Antibody mutations against a Flavobacteriaceae GIY-YIG protein

We start with an antibody Fv set against a GIY-YIG domain-containing protein from Flavobacteriaceae. The structures and effects that follow are all model predictions, untested by experiment.

Target: MKDANIASASKTKTYNKVQKEIKKWMRKNSFLITKNARWYVGITNDPSRRKREHKNKNNIQCLYWKTWNMKSVRLSLALETHFHNKGLLDKDLKGGYDRKTSKHIYVYKKFPTLINKLK

Starting design: VH: EVQLVESGGGVVQPGRSLRLSCAASGFTFSSYAMHWVRQAPGKGLEWVAVIDPDGSDTYYADSVKGRFTISRDNSKSTLYLQMNNLRAEDTAVYYCAREDISYSYSSGLDDDYIGYWGQGTLVTVSS VL: QSVLTQPPSVSAAPGQKVTISCSGSSSILRVTAVSWYQQLPGTAPKLLIYDDSSRPSGIPDRFSGSKSGTSATLGITGLQTGDEADYYCGTIDFEKSSYVFGGGTKLTVL

Here is the predicted structure of the unmutated complex.
Amino acid sequence: MKDANIASASKTKTYNKVQKEIKKWMRKNSFLITKNARWYVGITNDPSRRKREHKNKNNIQCLYWKTWNMKSVRLSLALETHFHNKGLLDKDLKGGYDRKTSKHIYVYKKFPTLINKLK
Amino acid sequence: EVQLVESGGGVVQPGRSLRLSCAASGFTFSSYAMHWVRQAPGKGLEWVAVIDPDGSDTYYADSVKGRFTISRDNSKSTLYLQMNNLRAEDTAVYYCAREDISYSYSSGLDDDYIGYWGQGTLVTVSS
Amino acid sequence: QSVLTQPPSVSAAPGQKVTISCSGSSSILRVTAVSWYQQLPGTAPKLLIYDDSSRPSGIPDRFSGSKSGTSATLGITGLQTGDEADYYCGTIDFEKSSYVFGGGTKLTVL
Repeated sequence: MKDANIASASKTKTYNKVQKEIKKWMRKNSFLITKNARWYVGITNDPSRRKREHKNKNNIQCLYWKTWNMKSVRLSLALETHFHNKGLLDKDLKGGYDRKTSKHIYVYKKFPTLINKLK
Repeated sequence: EVQLVESGGGVVQPGRSLRLSCAASGFTFSSYAMHWVRQAPGKGLEWVAVIDPDGSDTYYADSVKGRFTISRDNSKSTLYLQMNNLRAEDTAVYYCAREDISYSYSSGLDDDYIGYWGQGTLVTVSS
Repeated sequence: QSVLTQPPSVSAAPGQKVTISCSGSSSILRVTAVSWYQQLPGTAPKLLIYDDSSRPSGIPDRFSGSKSGTSATLGITGLQTGDEADYYCGTIDFEKSSYVFGGGTKLTVL
């Protein structure tokens, strides 16, 4: 029973593990053609749908897309906030997500968009 | 009725060791994460450690890390705190505490908090 | 310095209302729920409020909790001399891999 009654020590373990894995993923994919592109972090209940929404609704081509199941909305919110406080918020995003069920965290880089593309 | 009864406190010299016990009753002990929280005389509450229900995950305050070990024996419904290399600043009342979890269907969020506290046992570290 | 900041003391007369604040650094209280604990003189703490604003069974409704942004508030109305106690906020801190308490607020009922 991991979904409803996960103890705080188990939540802490997951938070620390996924934070380290995100940092490792970012370090691995921060070279070559995209070295100056910024990383962005978000949460969702459906990573595949959210990736499609980035492209279709926001004209964002997501590079190095990777997701983790936090199994807790509280954990995904906490870890997203950690990275948003470091500036990894994509201000170009539009559209919503279901805060009650967003248990996945995702990361990506994007190609720079042309000026005035996102009004 | 949930009850938590600490024992094993006393006066010890710096550098010595002490083991605290907490006898739990009135609930299924193996289903709950457990904490130790301490309070120095005249001071506020300081969280010490947590252990999850099956004992597989533990975390400690920086002030005790490497010196204190939290453990549990689910067959005896007992929580322990092994305190090694005690210092004067470890002088406090030590509380055994049960973690409770609530879930809000309206928000979809859960909350971890300390639902029940024992009466405390006093540890005094002095020469 | 506590991660959670509370005023060291507050006071008010019987029958009046008082609030006790709990401020978190950065965004801790935006993403975690706050609990409040009451410690009467010479006793162990007890749970007063959980999940920001919920009361356990047996806690009268003159105790209330709220949270906005990075700050949480405990409200006590109809003050009684028996409310004289220390009050602590608490929450999980994933950054520190720990639970944390505020420094405590001593309520005096004059």

Numbering is sequential along each chain. H: and L: mark the antibody's heavy and light chains, and target residues have no prefix.

The Fv lies across two helical stretches, S8 to Q19 and V73 to N85. CDR-H2 meets the first, CDR-L1 meets the second, and CDR-H3 and CDR-L3 reach both.

Mutant 1 is H:S107->E + L:F94->V, in CDR-H3 and CDR-L3. The predicted effect is strongly negative, and we keep the starting design. Originally, H:S107 only grazes K100, while the L:F94 ring lies against K11, Y15, L75 and A78, spanning both helices. The mutant cannot be placed reliably. Valine is probably too small to cover that surface, though this pair alone cannot assign blame.

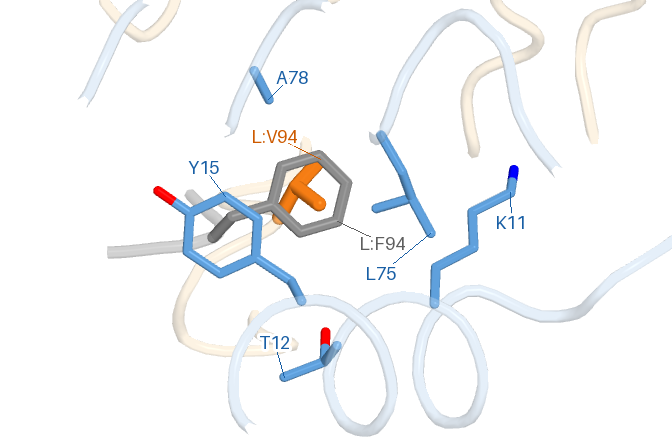
L:F94->V overlaid on the earlier pose near K11, Y15, L75 and A78, with the old side chain gray, the new one orange and target residues blue. In every panel, a dashed line is a polar contact in that particular model; the discussion ignores those that don't recur across predictions.

Mutant 2 makes two CDR-H3 mutations, H:G108->D + H:D110->G. Predicted affinity is far lower, with no dependable pose, so both are dropped. H:G108 only brushes V73 and K100, but H:D110 forms a salt bridge with K11 and a backbone hydrogen bond to R74. Glycine removes that charge and may loosen the loop.

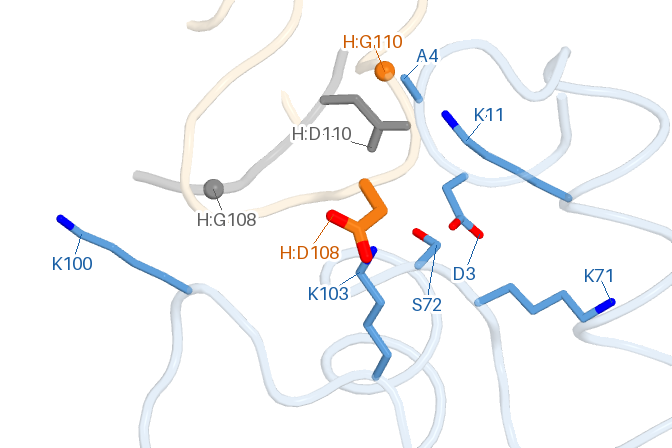
H:G108->D + H:D110->G overlaid on the earlier pose near K11, S72, K100 and K103.

Mutant 3, also in CDR-H3, is H:I101->T + H:S107->E. Predicted affinity is about the same, and we stay with the starting design. The smaller threonine loses isoleucine's contact with N5, and glutamate skims K100 just as serine does. Since H:S107->E is tolerated here, L:F94->V becomes the likelier culprit in mutant 1.

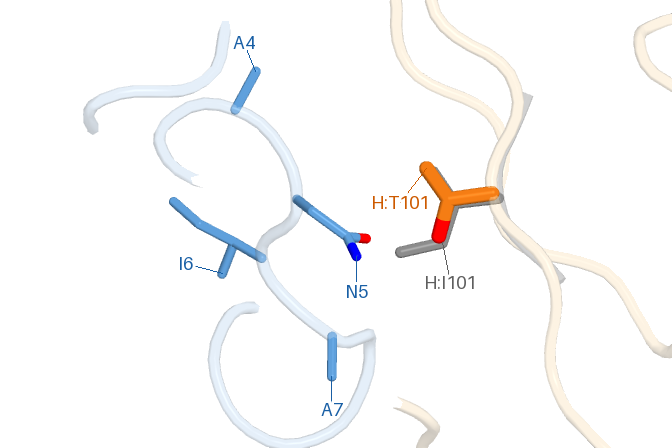
H:I101->T beside A4, N5, I6 and A7.

Mutant 4 pairs L:S54->K in CDR-L2 with L:S97->G in CDR-L3. The predicted effect is neutral, and neither is kept. Neither residue at L:54 has a lasting target contact. Glycine trades the L:S97 hydrogen bond to N16 for a backbone bond to T12. Nearby, L:F94 gains contacts with T12 and R74, and L:E95 leaves H82 to lean on Y15. These exchanges may roughly cancel.

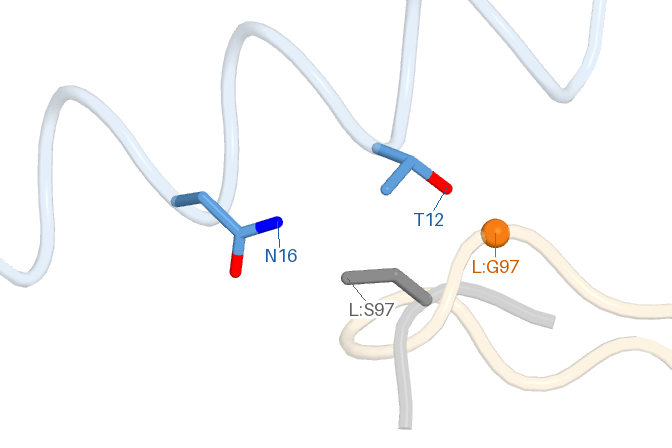
L:S97->G beside T12 and N16.

Mutant 5 changes neighbours in CDR-L3, L:F94->E + L:E95->T. The modelled interface deteriorates sharply, with no trustworthy placement, and we discard it. A charge replaces the ring that covers Y15, L75 and A78, and a short threonine replaces the glutamate that hydrogen bonds to Y15 and H82. Either could hurt, but both mutants lacking that ring have now fared badly.

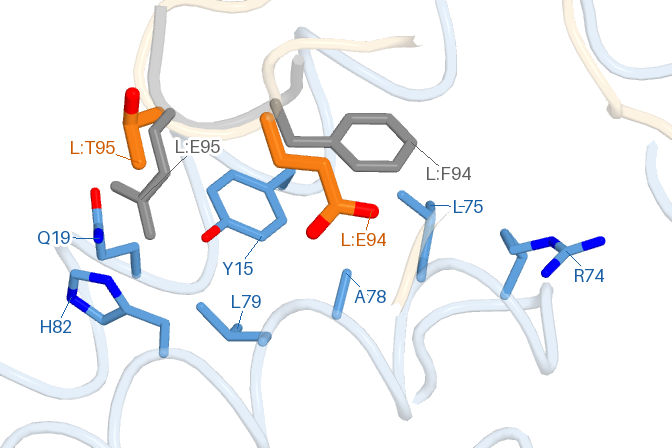
L:F94->E + L:E95->T overlaid on the earlier pose near Y15, L75, A78 and H82.

Mutant 6, in the same loop, is L:I92->F + L:E95->D. It is expected to be a stronger binder and becomes the best design so far. Phenylalanine rests against S8 as isoleucine does, but with a broader face. Aspartate keeps the hydrogen bonds to Y15 and H82 and now also nestles against Y15.

Elsewhere, H:D112 gains a salt bridge with R74, H:D52 meets A9, and framework residue L:K67 no longer sits near the like charge of R74. In exchange, L:V31 loses its backbone bond to R74, L:F94 leaves A78, and H:D110 approaches the acidic D3. Closer packing and better charge pairing around R74 may explain the gain, which belongs to the pair.

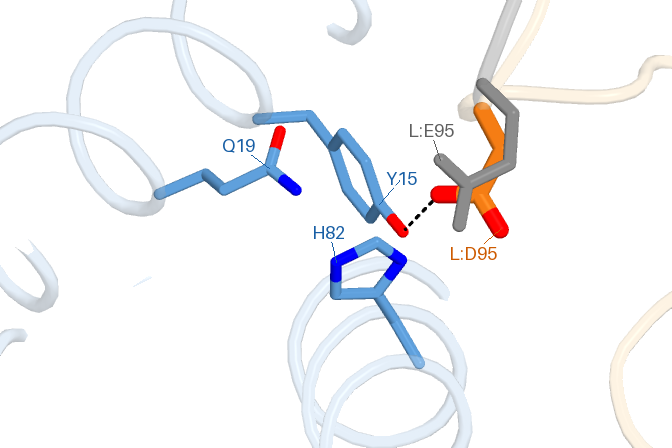
L:E95->D beside Y15, Q19 and H82.

Mutant 7 combines H:Y103->R in CDR-H3 with L:S97->E in CDR-L3. Predicted affinity is much lower, and the best design so far stands. In that design, H:Y103 lies against D3 and L:S97 hydrogen bonds to N16. Arginine might seem a natural partner for D3, yet the mutant finds no convincing pose. The lost ring or the longer, charged residue at L:97 could be responsible.

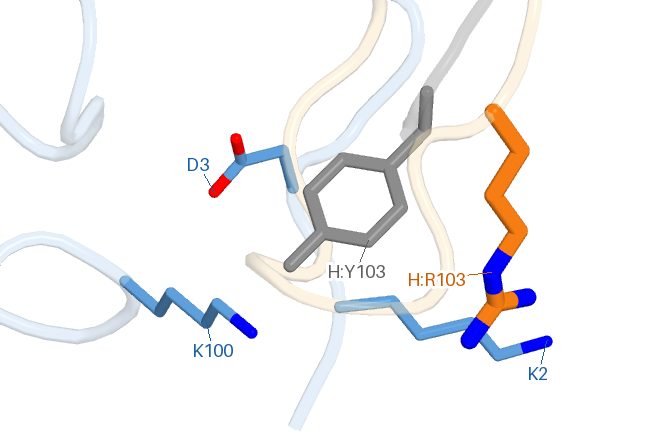
H:Y103->R overlaid on the earlier pose near K2, D3 and K100.

Mutant 8 is H:L109->M + L:T32->M, in CDR-H3 and CDR-L1. The modelled interface improves, making this the best design so far. H:M109 keeps leucine's contacts with V73 and R74 and extends to L77, plausibly because a long, flexible side chain suits this hydrophobic patch. L:M32 lightly touches A78 as well as R74.

R74 also swaps its salt bridge from H:D112 to L:D51 and regains the backbone bond from L:V31. H:D110 bonds to S72 and is no longer near D3, while H:S106 loses its backbone bond to K100. We cannot divide the credit between the methionines.

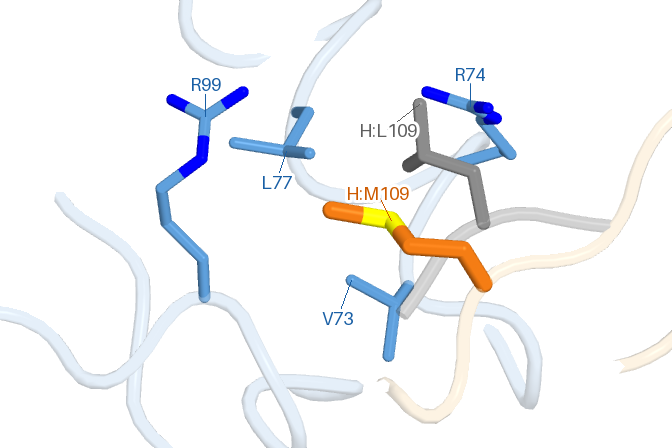
H:L109->M beside V73, R74, L77 and R99.

Mutant 9 pairs H:G108->M in CDR-H3 with L:V31->A in CDR-L1. The predicted effect is negative, so we keep mutant 8. Methionine, like glycine, only grazes V73 and K100. Alanine retains valine's contacts with R74 and L77 and adds A78, while L:M32 settles against R74. However, H:D110 loses its bond to S72 and its packing against R74, and H:Y103 leaves A4. The cost may lie in these indirect losses.

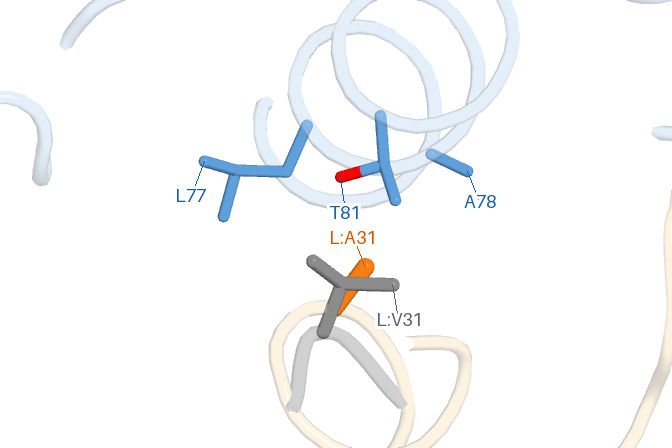
L:V31->A beside L77, A78 and T81.

Mutant 10 is H:Y103->S + H:D110->I, both in CDR-H3. We expect a much weaker binder, with no reliable pose, and take neither forward. Serine removes the ring that rests against A4. Isoleucine cannot reproduce the H:D110 salt bridge with K11 or make a side-chain hydrogen bond to S72. Each position has now featured twice in a large loss, always alongside another mutation.

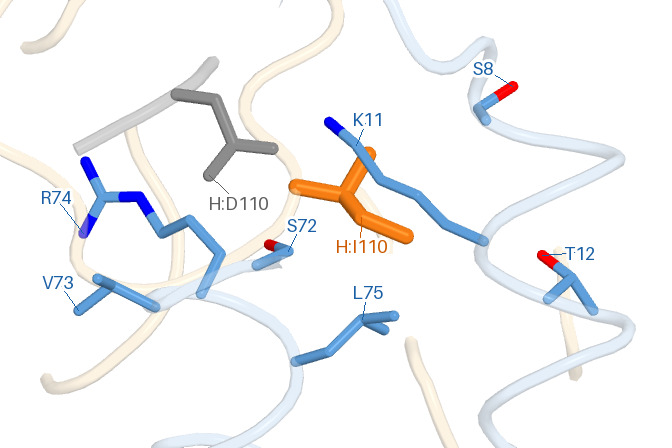
H:D110->I overlaid on the earlier pose near K11, S72, V73 and R74.

Mutant 11 puts adjacent acids into CDR-H3, H:S107->D + H:G108->D. Predicted affinity is essentially unchanged, and mutant 8 stays. Both original residues skim K100. H:D107 has no persistent contact and H:D108 rests against T101, so neither forms a salt bridge. H:V50 gains contact with A9, and H:D110 bonds to the V73 backbone. Tolerance of H:G108->D here points to H:D110->G as the main problem in mutant 2.

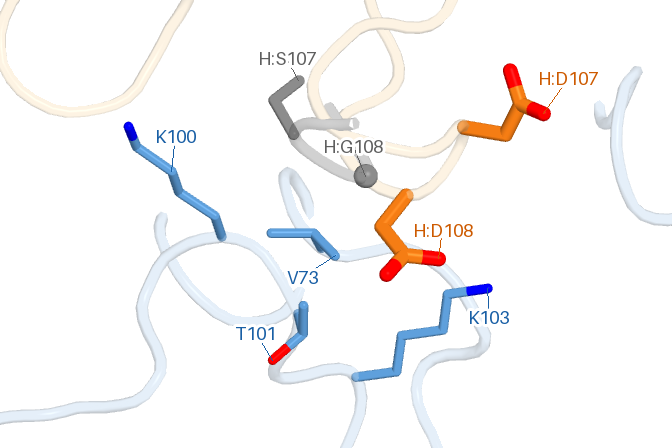
H:S107->D + H:G108->D beside V73, K100, T101 and K103.

Mutant 12 is H:I101->T in CDR-H3 + L:V31->F in CDR-L1. Predicted affinity is lower, and the pair is dropped. Threonine again loses N5. Phenylalanine keeps R74 and L77 and adds A78 and T81, but L:S27 loses its bond to N85, and H:D110 again gives up S72 and its packing against R74. Because H:I101->T is tolerated in mutant 3, suspicion falls on L:V31->F. Both a smaller and a larger residue there accompany the same H:D110 losses, suggesting that valine helps seat the interface.

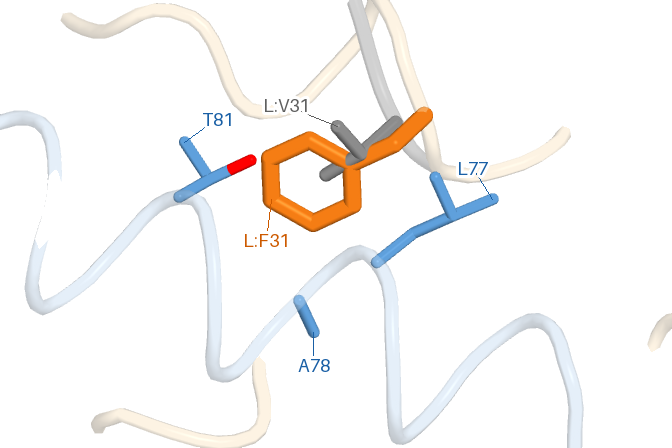
L:V31->F beside L77, A78 and T81.

Mutant 13 joins H:D57->E in CDR-H2 with L:S27->A in CDR-L1. The modelled interface neither improves nor deteriorates appreciably, so mutant 8 remains. Glutamate preserves the contacts with A9 and K13, including the salt bridge. Alanine gives up the hydrogen bond to N85 and just brushes T81, while H:Y105 gains contact with M1. The N85 bond appears dispensable.

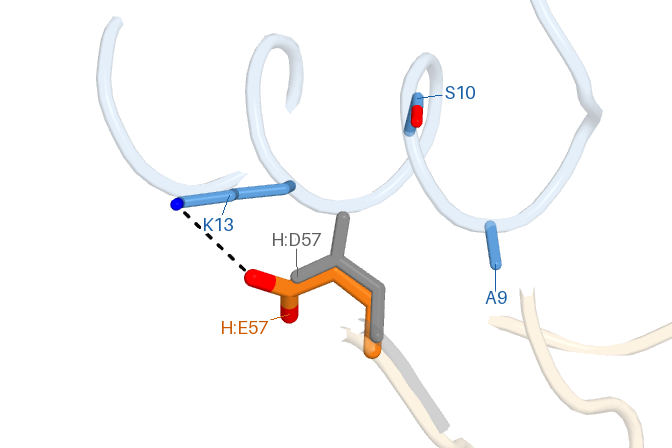
H:D57->E beside A9, S10 and K13.

Mutant 14 is H:E99->H + H:G108->N, in CDR-H3. Here the predicted effect is heavily negative, no credible pose emerges, and we keep neither. H:G108 has only glancing contacts, whereas H:E99 hydrogen bonds to both the side chain and backbone of S8. A carboxylate suits the exposed backbone amides at the start of a helix, and histidine probably cannot substitute, although the asparagine may contribute.

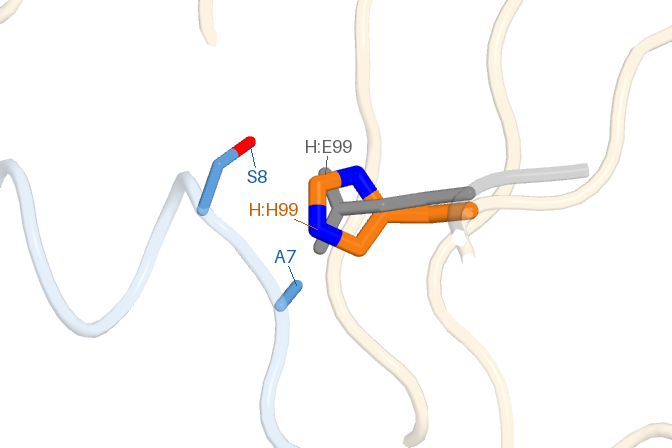
H:E99->H beside A7 and S8.

Mutant 15 combines H:Y59->D in CDR-H2 with H:D112->N in CDR-H3. Predicted affinity is far lower, without a dependable pose, and both are set aside. H:Y59 covers A9 and T12 and bonds to the K13 backbone, a reach aspartate lacks. H:D112 lies against S8 and K11, and asparagine removes the charge behind its K11 salt bridge. Either loss could explain the result.

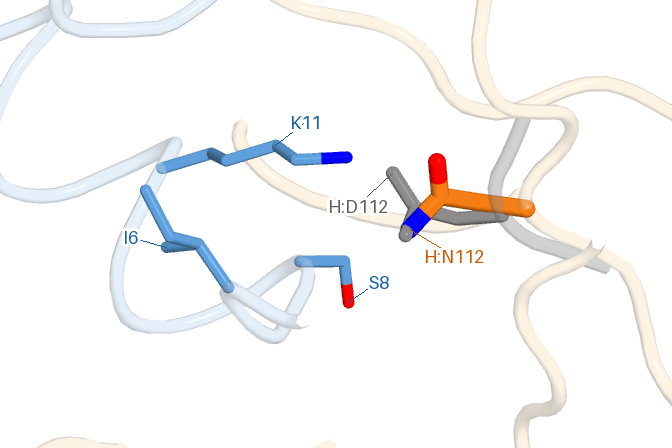
H:D112->N overlaid on the earlier pose near I6, S8 and K11.

The best design overall is mutant 8, carrying L:I92->F + L:E95->D + H:L109->M + L:T32->M. It is expected to be a much stronger binder than the starting design, and its interface is modelled with confidence.

Final design: VH: EVQLVESGGGVVQPGRSLRLSCAASGFTFSSYAMHWVRQAPGKGLEWVAVIDPDGSDTYYADSVKGRFTISRDNSKSTLYLQMNNLRAEDTAVYYCAREDISYSYSSGMDDDYIGYWGQGTLVTVSS VL: QSVLTQPPSVSAAPGQKVTISCSGSSSILRVMAVSWYQQLPGTAPKLLIYDDSSRPSGIPDRFSGSKSGTSATLGITGLQTGDEADYYCGTFDFDKSSYVFGGGTKLTVL

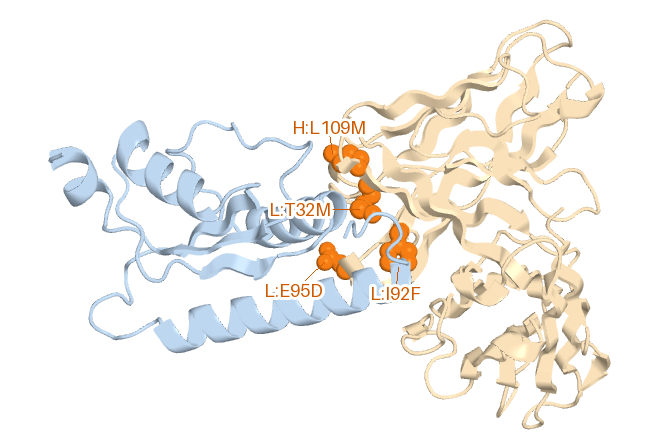
The final complex, with the target pale blue, the binder pale orange and side chains that differ from the start as orange spheres.

So what does this target want? Bearing in mind that every mutation comes paired, the predictions favor acids facing its basic residues: H:D110 and H:D112 at K11, L:D51 at R74, and either acid at H:57 for K13. They also favor H:E99 at S8 and a carboxylate at L:95 for Y15 and H82.

Around these, the predictions favor aromatic and hydrophobic cover: L:F94 between the helices, H:Y59 along A9 and T12, H:Y103 near the target's N-terminus, and valine at L:31. The preferred pairs are L:F92 with L:D95, and H:M109 with L:M32.

There is more freedom at H:101, H:107, L:27 and L:54, but no predicted gain from the mutants tried. The predictions argue against removing the central carboxylates, replacing those aromatic rings, or resizing L:V31 for extra local contact at the apparent expense of H:D110.